# Fitting a nanobody to a helical face of cytochrome b561

This site on cytochrome b561 from Pseudomonadota mixes acidic and basic side chains with nonpolar ones. A binder has to cover the greasy surface while leaving nearby charges either paired or open to water. All structures and outcomes here come from computation, with no affinity measured.

Target sequence, possibly a single domain: MLNSTAQIETSNPSRLIRRLCKHWSHKFEVSFDDQQGRIAFGEAQCLLTAGTGSLTAQVQTEDEAQLTRMETVVADHLQRMSADETFNFVWQR

Starting nanobody: EVQLVESGGGLVQPGGSLTLSCAASGSSVSDAYMAWYRQAPGKKRELVAGIGGRGITSYADSVKGRFTISRDNAKNSVYLQMNSLRAEDTAVYYCAVYRDPVSRNAHWGQGTLVTVSS

Here is the predicted structure of the unmutated complex.
Amino acid sequence: MLNSTAQIETSNPSRLIRRLCKHWSHKFEVSFDDQQGRIAFGEAQCLLTAGTGSLTAQVQTEDEAQLTRMETVVADHLQRMSADETFNFVWQR
Amino acid sequence: EVQLVESGGGLVQPGGSLTLSCAASGSSVSDAYMAWYRQAPGKKRELVAGIGGRGITSYADSVKGRFTISRDNAKNSVYLQMNSLRAEDTAVYYCAVYRDPVSRNAHWGQGTLVTVSS
């Protein structure tokens, strides 16, 4: 199991969790509340955790190329969920 | 259905540069994750660079600082600028688009050959 984690600064991490999870709830199994979110993509998953003024996103998969794609896809979608914020994603493995 | 056509490959000396192009037709790819892969003889196909619909990019460690992926949504195209080329960059380069961003299933181009040789 490969993992990658990024923490971003945001004024409303709970809103990002809710918007991302609702966005993907039509295709995937999701669960979320104001503090945590989980999106199951089958062999991969994304975990979201709200902090004070921050959001932590973790992607997990068995495949290195898929991990890289999921980092980009999750970052791209989170950026889309907040038009008035610009996030700096630094993924650590 | 989407079709991808790569171009711009060729023979280049070490230290040289090439720009690869991938033109999509049949449908818009402006919201899609797109990537360049390469396959050298006798090796597995490997991810080189990826770009999301909003322009977030990623690179394999072996090409960071030398290659730049970009997209032009008006031309329904993605590009790979390759600088400081090395012999180990010799490969067939493939463009891929992922219509479902989390699926492993991609649509592939036919590839364009890049040969880096003295």

Residues are numbered sequentially along each chain, without an antibody numbering scheme. Edits are always to the binder, and each variant is compared with the parent sequence, the best design so far.

## The binding loops along the target helix

Weaker or stronger: the binder with I to P at position 51, Y to L at position 98 and S to R at position 103? Binder I51 grazes target T72, while Y98 lies against target R69 and S103 makes a backbone hydrogen bond with it.

Result: Much weaker, by prediction. No reliable pose emerges, so contacts cannot show which edit is responsible.

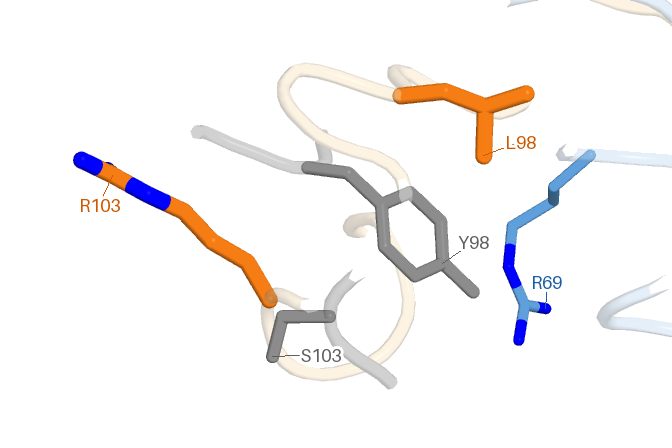
Y to L at position 98 and S to R at position 103 beside target R69, with old side chains gray, new ones orange and target residues blue. These views use one predicted model apiece and draw its polar contacts as dashes; a bond that most other predictions lack is treated as absent in the text.

How do I to L at position 56 and D to V at position 100 affect recognition? Binder I56 rests on target T72, A75 and D76, and binder D100 forms a salt bridge with target K27.

Result: Predicted recognition suffers, and the pose is uncertain. Removing the charge or moving the side-chain branch could each contribute.

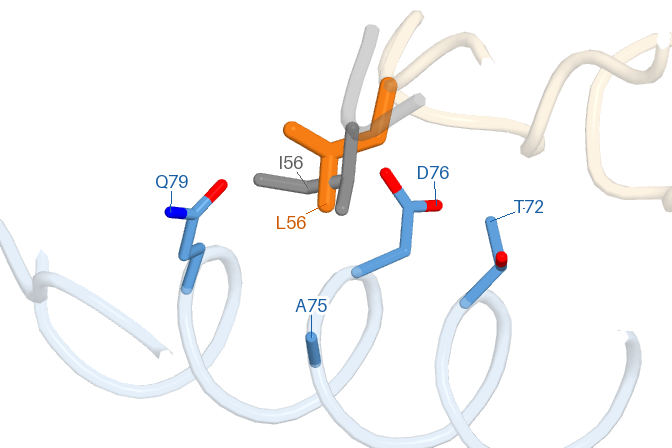
I to L at position 56, with target T72, A75, D76 and Q79.

Is the variant with R to G at position 54 and P to Y at position 101 a weaker or stronger partner? Binder R54 touches target D76 and R80, and binder P101 touches target R69, V73 and H77.

Result: Stronger, the model suggests, and both edits enter the parent sequence. Backbone hydrogen bonds to target D76 and R69 persist, and Y101 reaches target W24, although binder V102 leaves target F28. Removing a positive charge near target R80 may help.

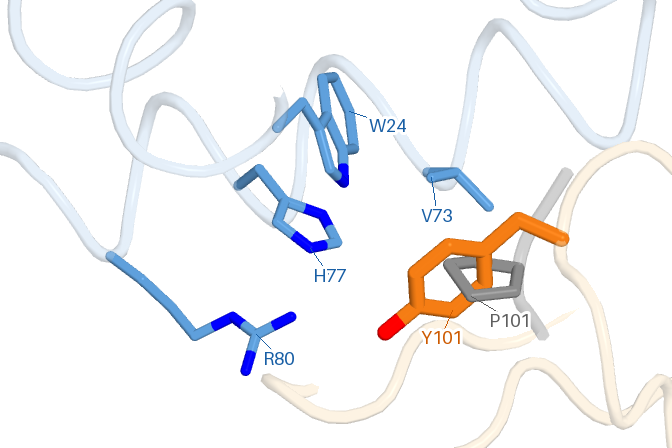
P to Y at position 101, with target W24, V73, H77 and R80.

Do Y to W at position 33 and R to I at position 104 reduce affinity? Binder Y33 covers target R69, T72 and V73, while binder R104 pairs with target E43 and touches D63.

Result: Yes, predicted affinity falls sharply, with no dependable pose. Tryptophan may be too bulky, but its effect cannot be separated from the lost charge.

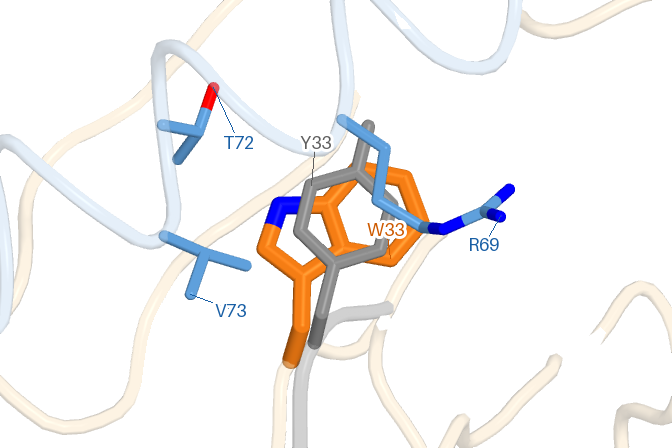
Y to W at position 33, with target R69, T72 and V73.

How do G to I at position 55 and Y to G at position 98 change binding? Binder G55 makes a backbone hydrogen bond to target D76, and Y98 leans on target R69.

Result: They severely erode predicted binding. I55 keeps the bond, but G98 has no lasting contact. Lost ring packing and strain in the CDR2 loop are both plausible causes.

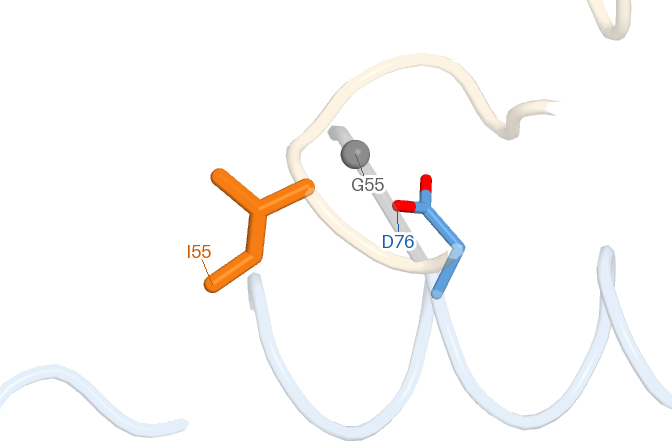
G to I at position 55, with target D76.

## CDR1 and CDR2 around target T72 and D76

Is the variant with G to K at position 52 a downgrade? Binder G52 only brushes target T72 and D76.

Result: Yes, a large predicted downgrade, without a trustworthy pose. A long lysine probably cannot fit this close to the helix, even with an acid nearby.

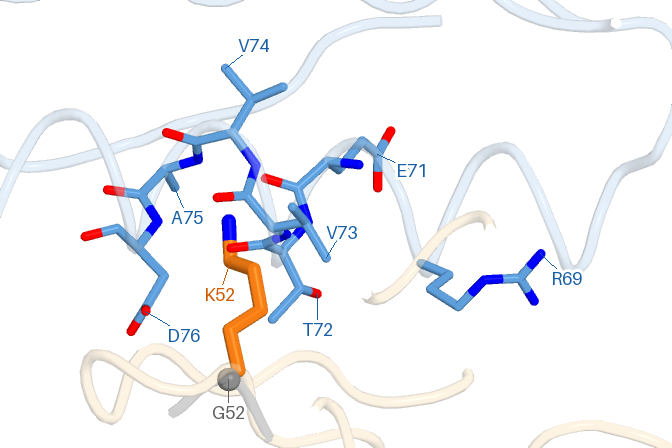
G to K at position 52, overlaid on the parent's pose, with target R69, E71, T72, V73, V74, A75 and D76.

Weaker or stronger: the binder with G to A at position 52? Again, the glycine scarcely reaches target T72 and D76.

Result: Stronger in the model, and the edit is carried forward. A52 now sits against both residues, suggesting a gap that suits a methyl group but cannot hold lysine.

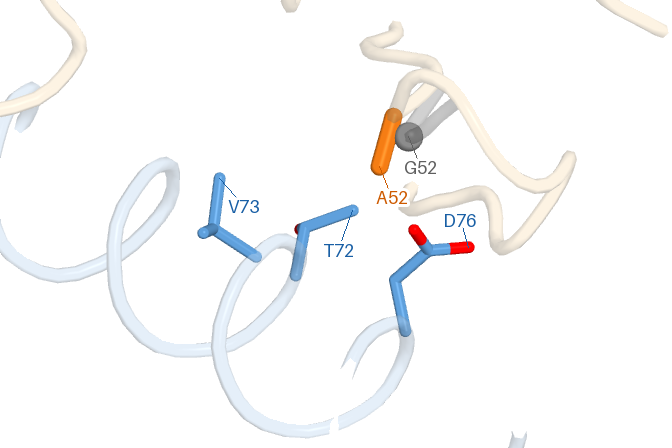
G to A at position 52, with target T72, V73 and D76.

What happens to recognition with G to K at position 55, S to L at position 58 and R to K at position 104? Binder G55 and S58 hydrogen-bond to target D76 and T72 respectively, and R104 meets target E43 and D63.

Result: Modelled recognition suffers. K55 and K104 preserve the old contacts. L58 trades its hydrogen bond for packing against target T68 and T72, and binder L47 loses target T68. That exchange may be the cost.

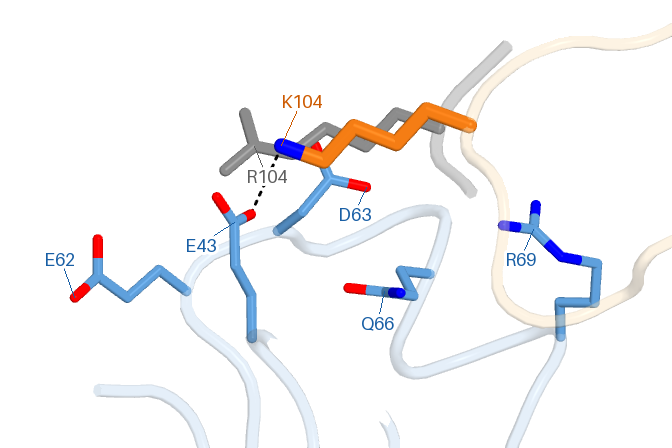
R to K at position 104, with target E43, E62, D63, Q66 and R69.

Does Y to H at position 33 make a weaker or stronger partner? The tyrosine spans target R69, T72 and V73.

Result: Much weaker, it appears from the prediction. H33 retains target R69 and T72 but misses V73. A smaller, more polar ring probably covers this nonpolar spot poorly.

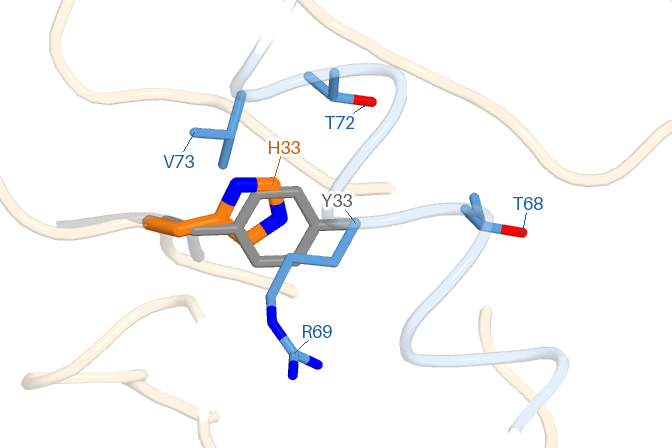
Y to H at position 33, with target T68, R69, T72 and V73.

Does Y to V at position 33 reduce affinity? This replaces the same ring over target R69, T72 and V73.

Result: Yes, computed affinity drops steeply. V33 reaches only target R69, so nonpolar character without the ring's reach seems insufficient.

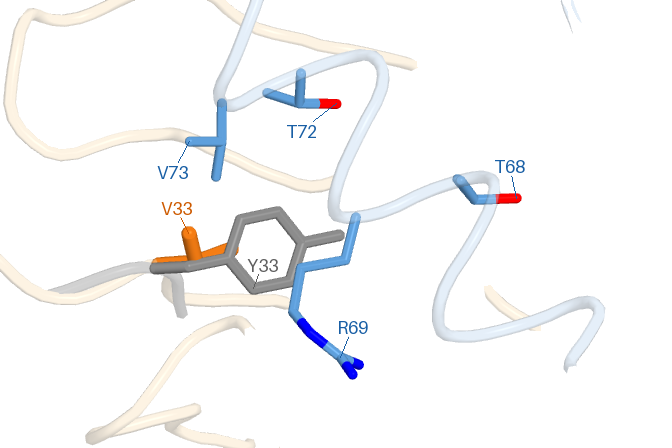
Y to V at position 33, with target T68, R69, T72 and V73.

How does G to R at position 54 change binding? The glycine's contact is a backbone hydrogen bond to target D76.

Result: It greatly erodes predicted binding. R54 keeps that bond and adds packing, but brings its charge close to target R80, while binder G55 loses its bond to target D76. Repulsion is a likely cause, and this isolated reversal supports the earlier move to glycine.

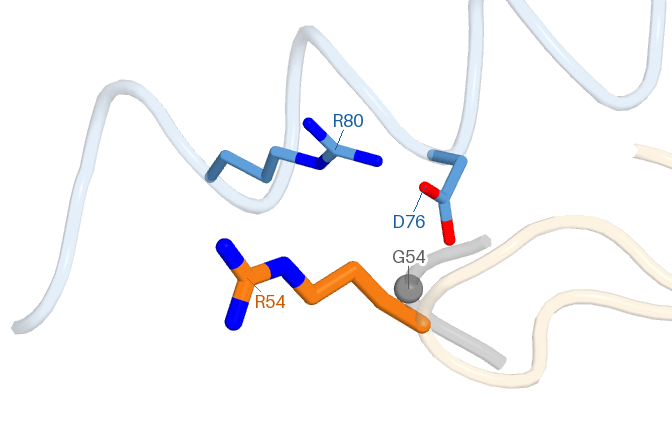
G to R at position 54, with target D76 and R80.

## The target's aromatic patch and the adjoining helix

Is the variant with S to Y at position 58 and V to I at position 102 a downgrade? Binder S58 hydrogen-bonds to target T72, while V102 touches target F28 and F41 and makes a backbone bond to Q66.

Result: No, essentially a lateral move in the model, so the parent sequence stays. I102 reproduces valine's contacts, and Y58 settles on target T68, perhaps offsetting the lost hydrogen bond.

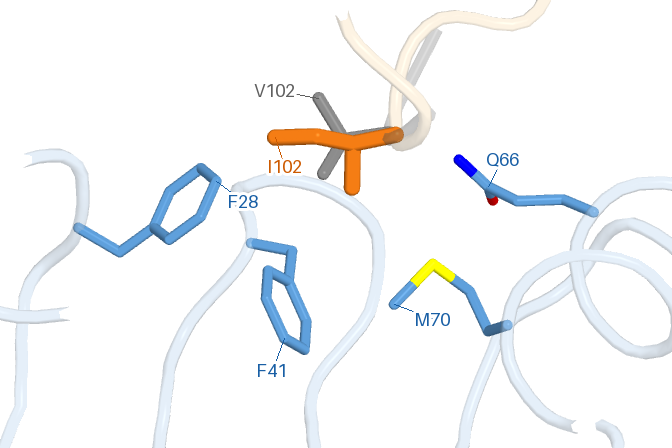
V to I at position 102, with target F28, F41, Q66 and M70.

Weaker or stronger: the binder with G to S at position 54, Y to N at position 98 and Y to W at position 101? Binder G54 bonds to target D76, Y98 touches target R69, and Y101 contacts target W24, R69, M70 and V73.

Result: Far weaker, as computed. S54 adds a bond to target D76, N98 still touches target R69, and W101 gains target F41 but loses the hydrogen bond to W24. Binder Y33, A52 and G55 all lose helix contacts, suggesting a disturbed overall fit.

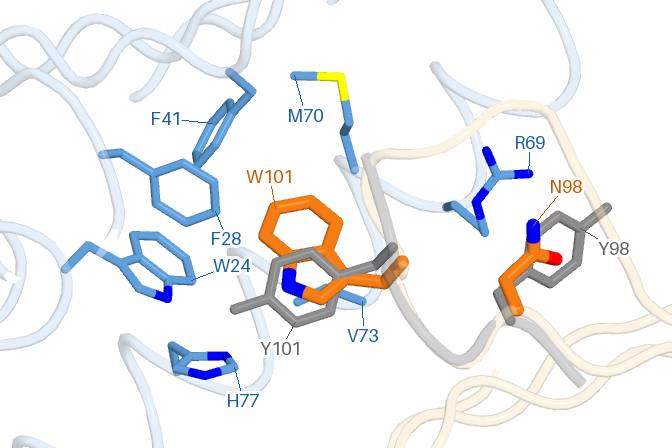
Y to W at position 101 and Y to N at position 98, with target W24, F28, F41, R69, M70, V73 and H77.

How is recognition affected by G to A at position 55, V to L at position 102 and S to R at position 103? The old residues make backbone bonds to target D76, Q66 and R69 respectively, and V102 also touches target F28 and F41.

Result: Predicted recognition suffers, although those bonds survive. L102 meets target W24, F41, M70 and V73, and R103 takes over target F28. Contacts shift elsewhere too, with binder I56 losing its bond to target D76, but the mixed gains and losses give no clear explanation.

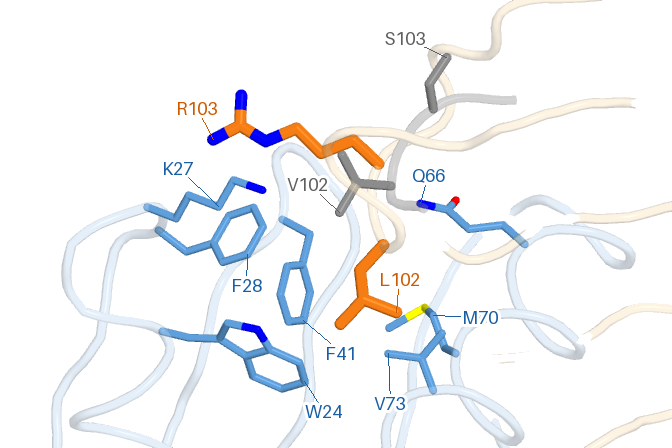
V to L at position 102 and S to R at position 103, with target W24, K27, F28, F41, Q66, M70 and V73.

Do Y to F at position 33, G to R at position 53 and I to V at position 56 make a weaker or stronger partner? Binder Y33 covers target R69, T72 and V73, G53 skims target D76, and I56 meets target T72, A75 and D76.

Result: Apparently neither, by prediction, and the parent sequence stays. The edited positions keep their contacts, while binder Y98 gains a hydrogen bond to target R69 and A52 loses target T72. At position 33, the ring probably matters more than its hydroxyl.

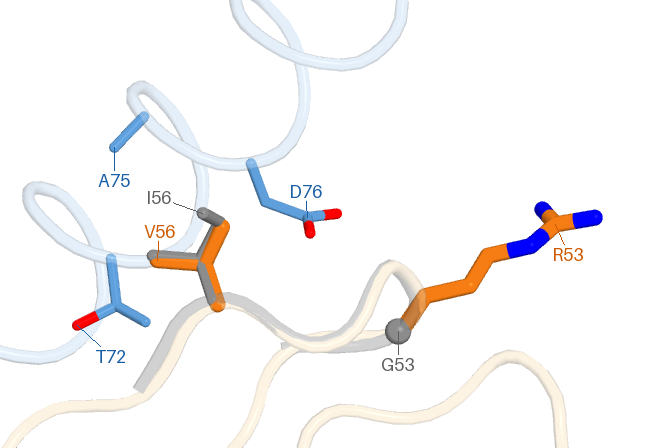
I to V at position 56 and G to R at position 53, with target T72, A75 and D76.

Do S to G at position 103 and R to P at position 104 reduce affinity? Binder S103 has a backbone bond to target R69, and R104 pairs with target E43 and touches D63.

Result: No, predicted affinity seems steady, and neither edit is kept. G103 retains the bond, while P104 only grazes target R69. The salt bridge may be dispensable, or a new backbone bond between binder V102 and target R69 may compensate.

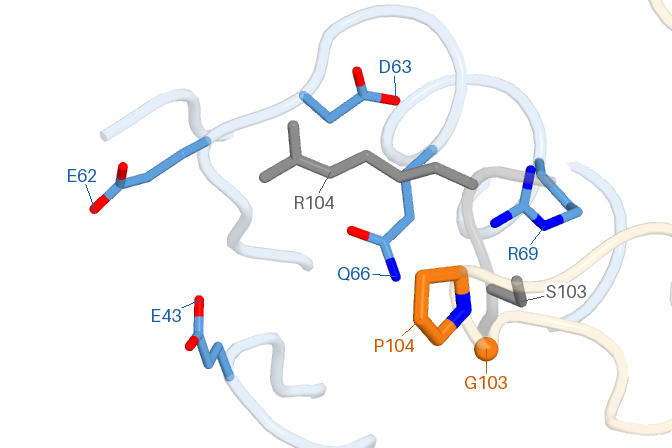
R to P at position 104 and S to G at position 103, with target E43, E62, D63, Q66 and R69.

How do Y to P at position 101, V to P at position 102 and S to K at position 103 change binding? Binder Y101 contacts target W24, R69, M70 and V73, V102 meets target F28, F41 and Q66, and S103 bonds to target R69.

Result: They boost predicted binding and join the parent sequence. The backbone bonds remain, P101 gives up target W24 and M70, and P102 picks up M70. Salt bridges form from binder D100 to target K27 and from binder R104 to target E62 and D63. Adjacent prolines may stiffen CDR3 in a useful shape, though no edit is tested alone.

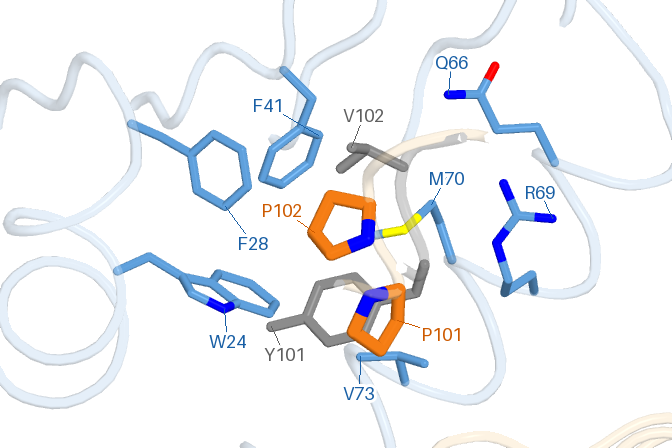
Y to P at position 101 and V to P at position 102, with target W24, F28, F41, Q66, R69, M70 and V73.

## Beside target R69 and R80

Is the variant with Y to L at position 98 a downgrade? The tyrosine lies along target R69 and hydrogen-bonds to it.

Result: Yes, a predicted downgrade. L98 keeps the packing without the bond, and a salt bridge between binder D31 and target R80 disappears. A ring bearing a hydroxyl probably suits arginine better.

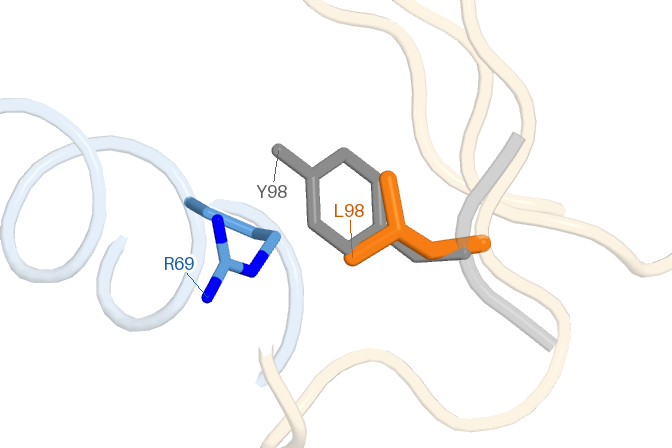
Y to L at position 98, with target R69.

Weaker or stronger: the binder with G to H at position 53? The glycine makes only glancing contact with target D76.

Result: Weaker, by prediction. H53 touches and hydrogen-bonds to target R80, but binder D31 loses its salt bridge there, and binder R104 loses target E62. Histidine may compete with D31; bulk alone is a doubtful explanation, since arginine is tolerated here alongside other edits.

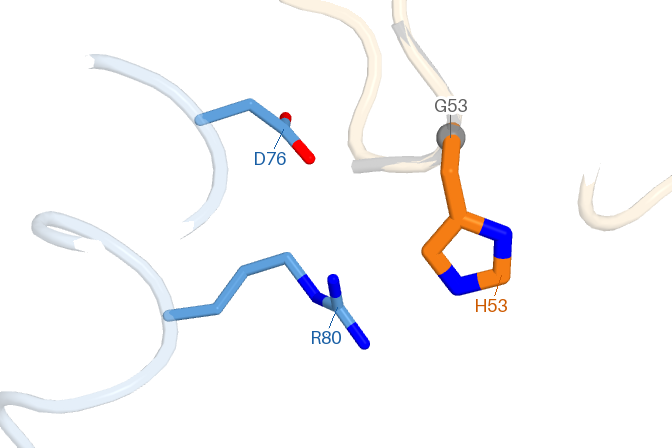
G to H at position 53, with target D76 and R80.

## The whole interface

The best design carries G to A at position 52, R to G at position 54, V to P at position 102 and S to K at position 103, with position 101 back at its original proline. It is predicted to bind far better than the start, through a confidently modelled interface.

Final sequence: EVQLVESGGGLVQPGGSLTLSCAASGSSVSDAYMAWYRQAPGKKRELVAGIAGGGITSYADSVKGRFTISRDNAKNSVYLQMNSLRAEDTAVYYCAVYRDPPKRNAHWGQGTLVTVSS

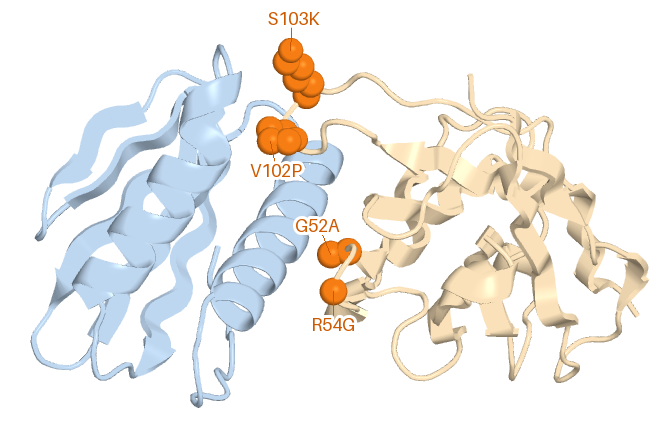
The final complex, with the target pale blue, the binder pale orange and side chains that differ from the start as orange spheres.

Along the target helix, the predictions favor tyrosine, or probably phenylalanine, at binder position 33 over target R69, T72 and V73, and tyrosine at 98 beside target R69. In CDR2 they favor alanine at 52 and glycine at 54, with G54 and G55 making backbone bonds to target D76. Binder I56 and S58 add packing and a hydrogen bond.

In CDR3, the predictions favor P101, P102 and K103 as a set, covering target F28, F41, M70 and V73 while keeping backbone bonds to Q66 and R69. Around this core, binder D31, D100 and R104 meet opposite charges, though R104 appears replaceable in an earlier parent sequence.

The single edits argue against lysine at binder position 52, histidine at 53, arginine at 54, histidine or valine at 33, and leucine at 98. A new contact is not expected to be enough if it comes with like charges side by side or disrupts neighbouring bonds.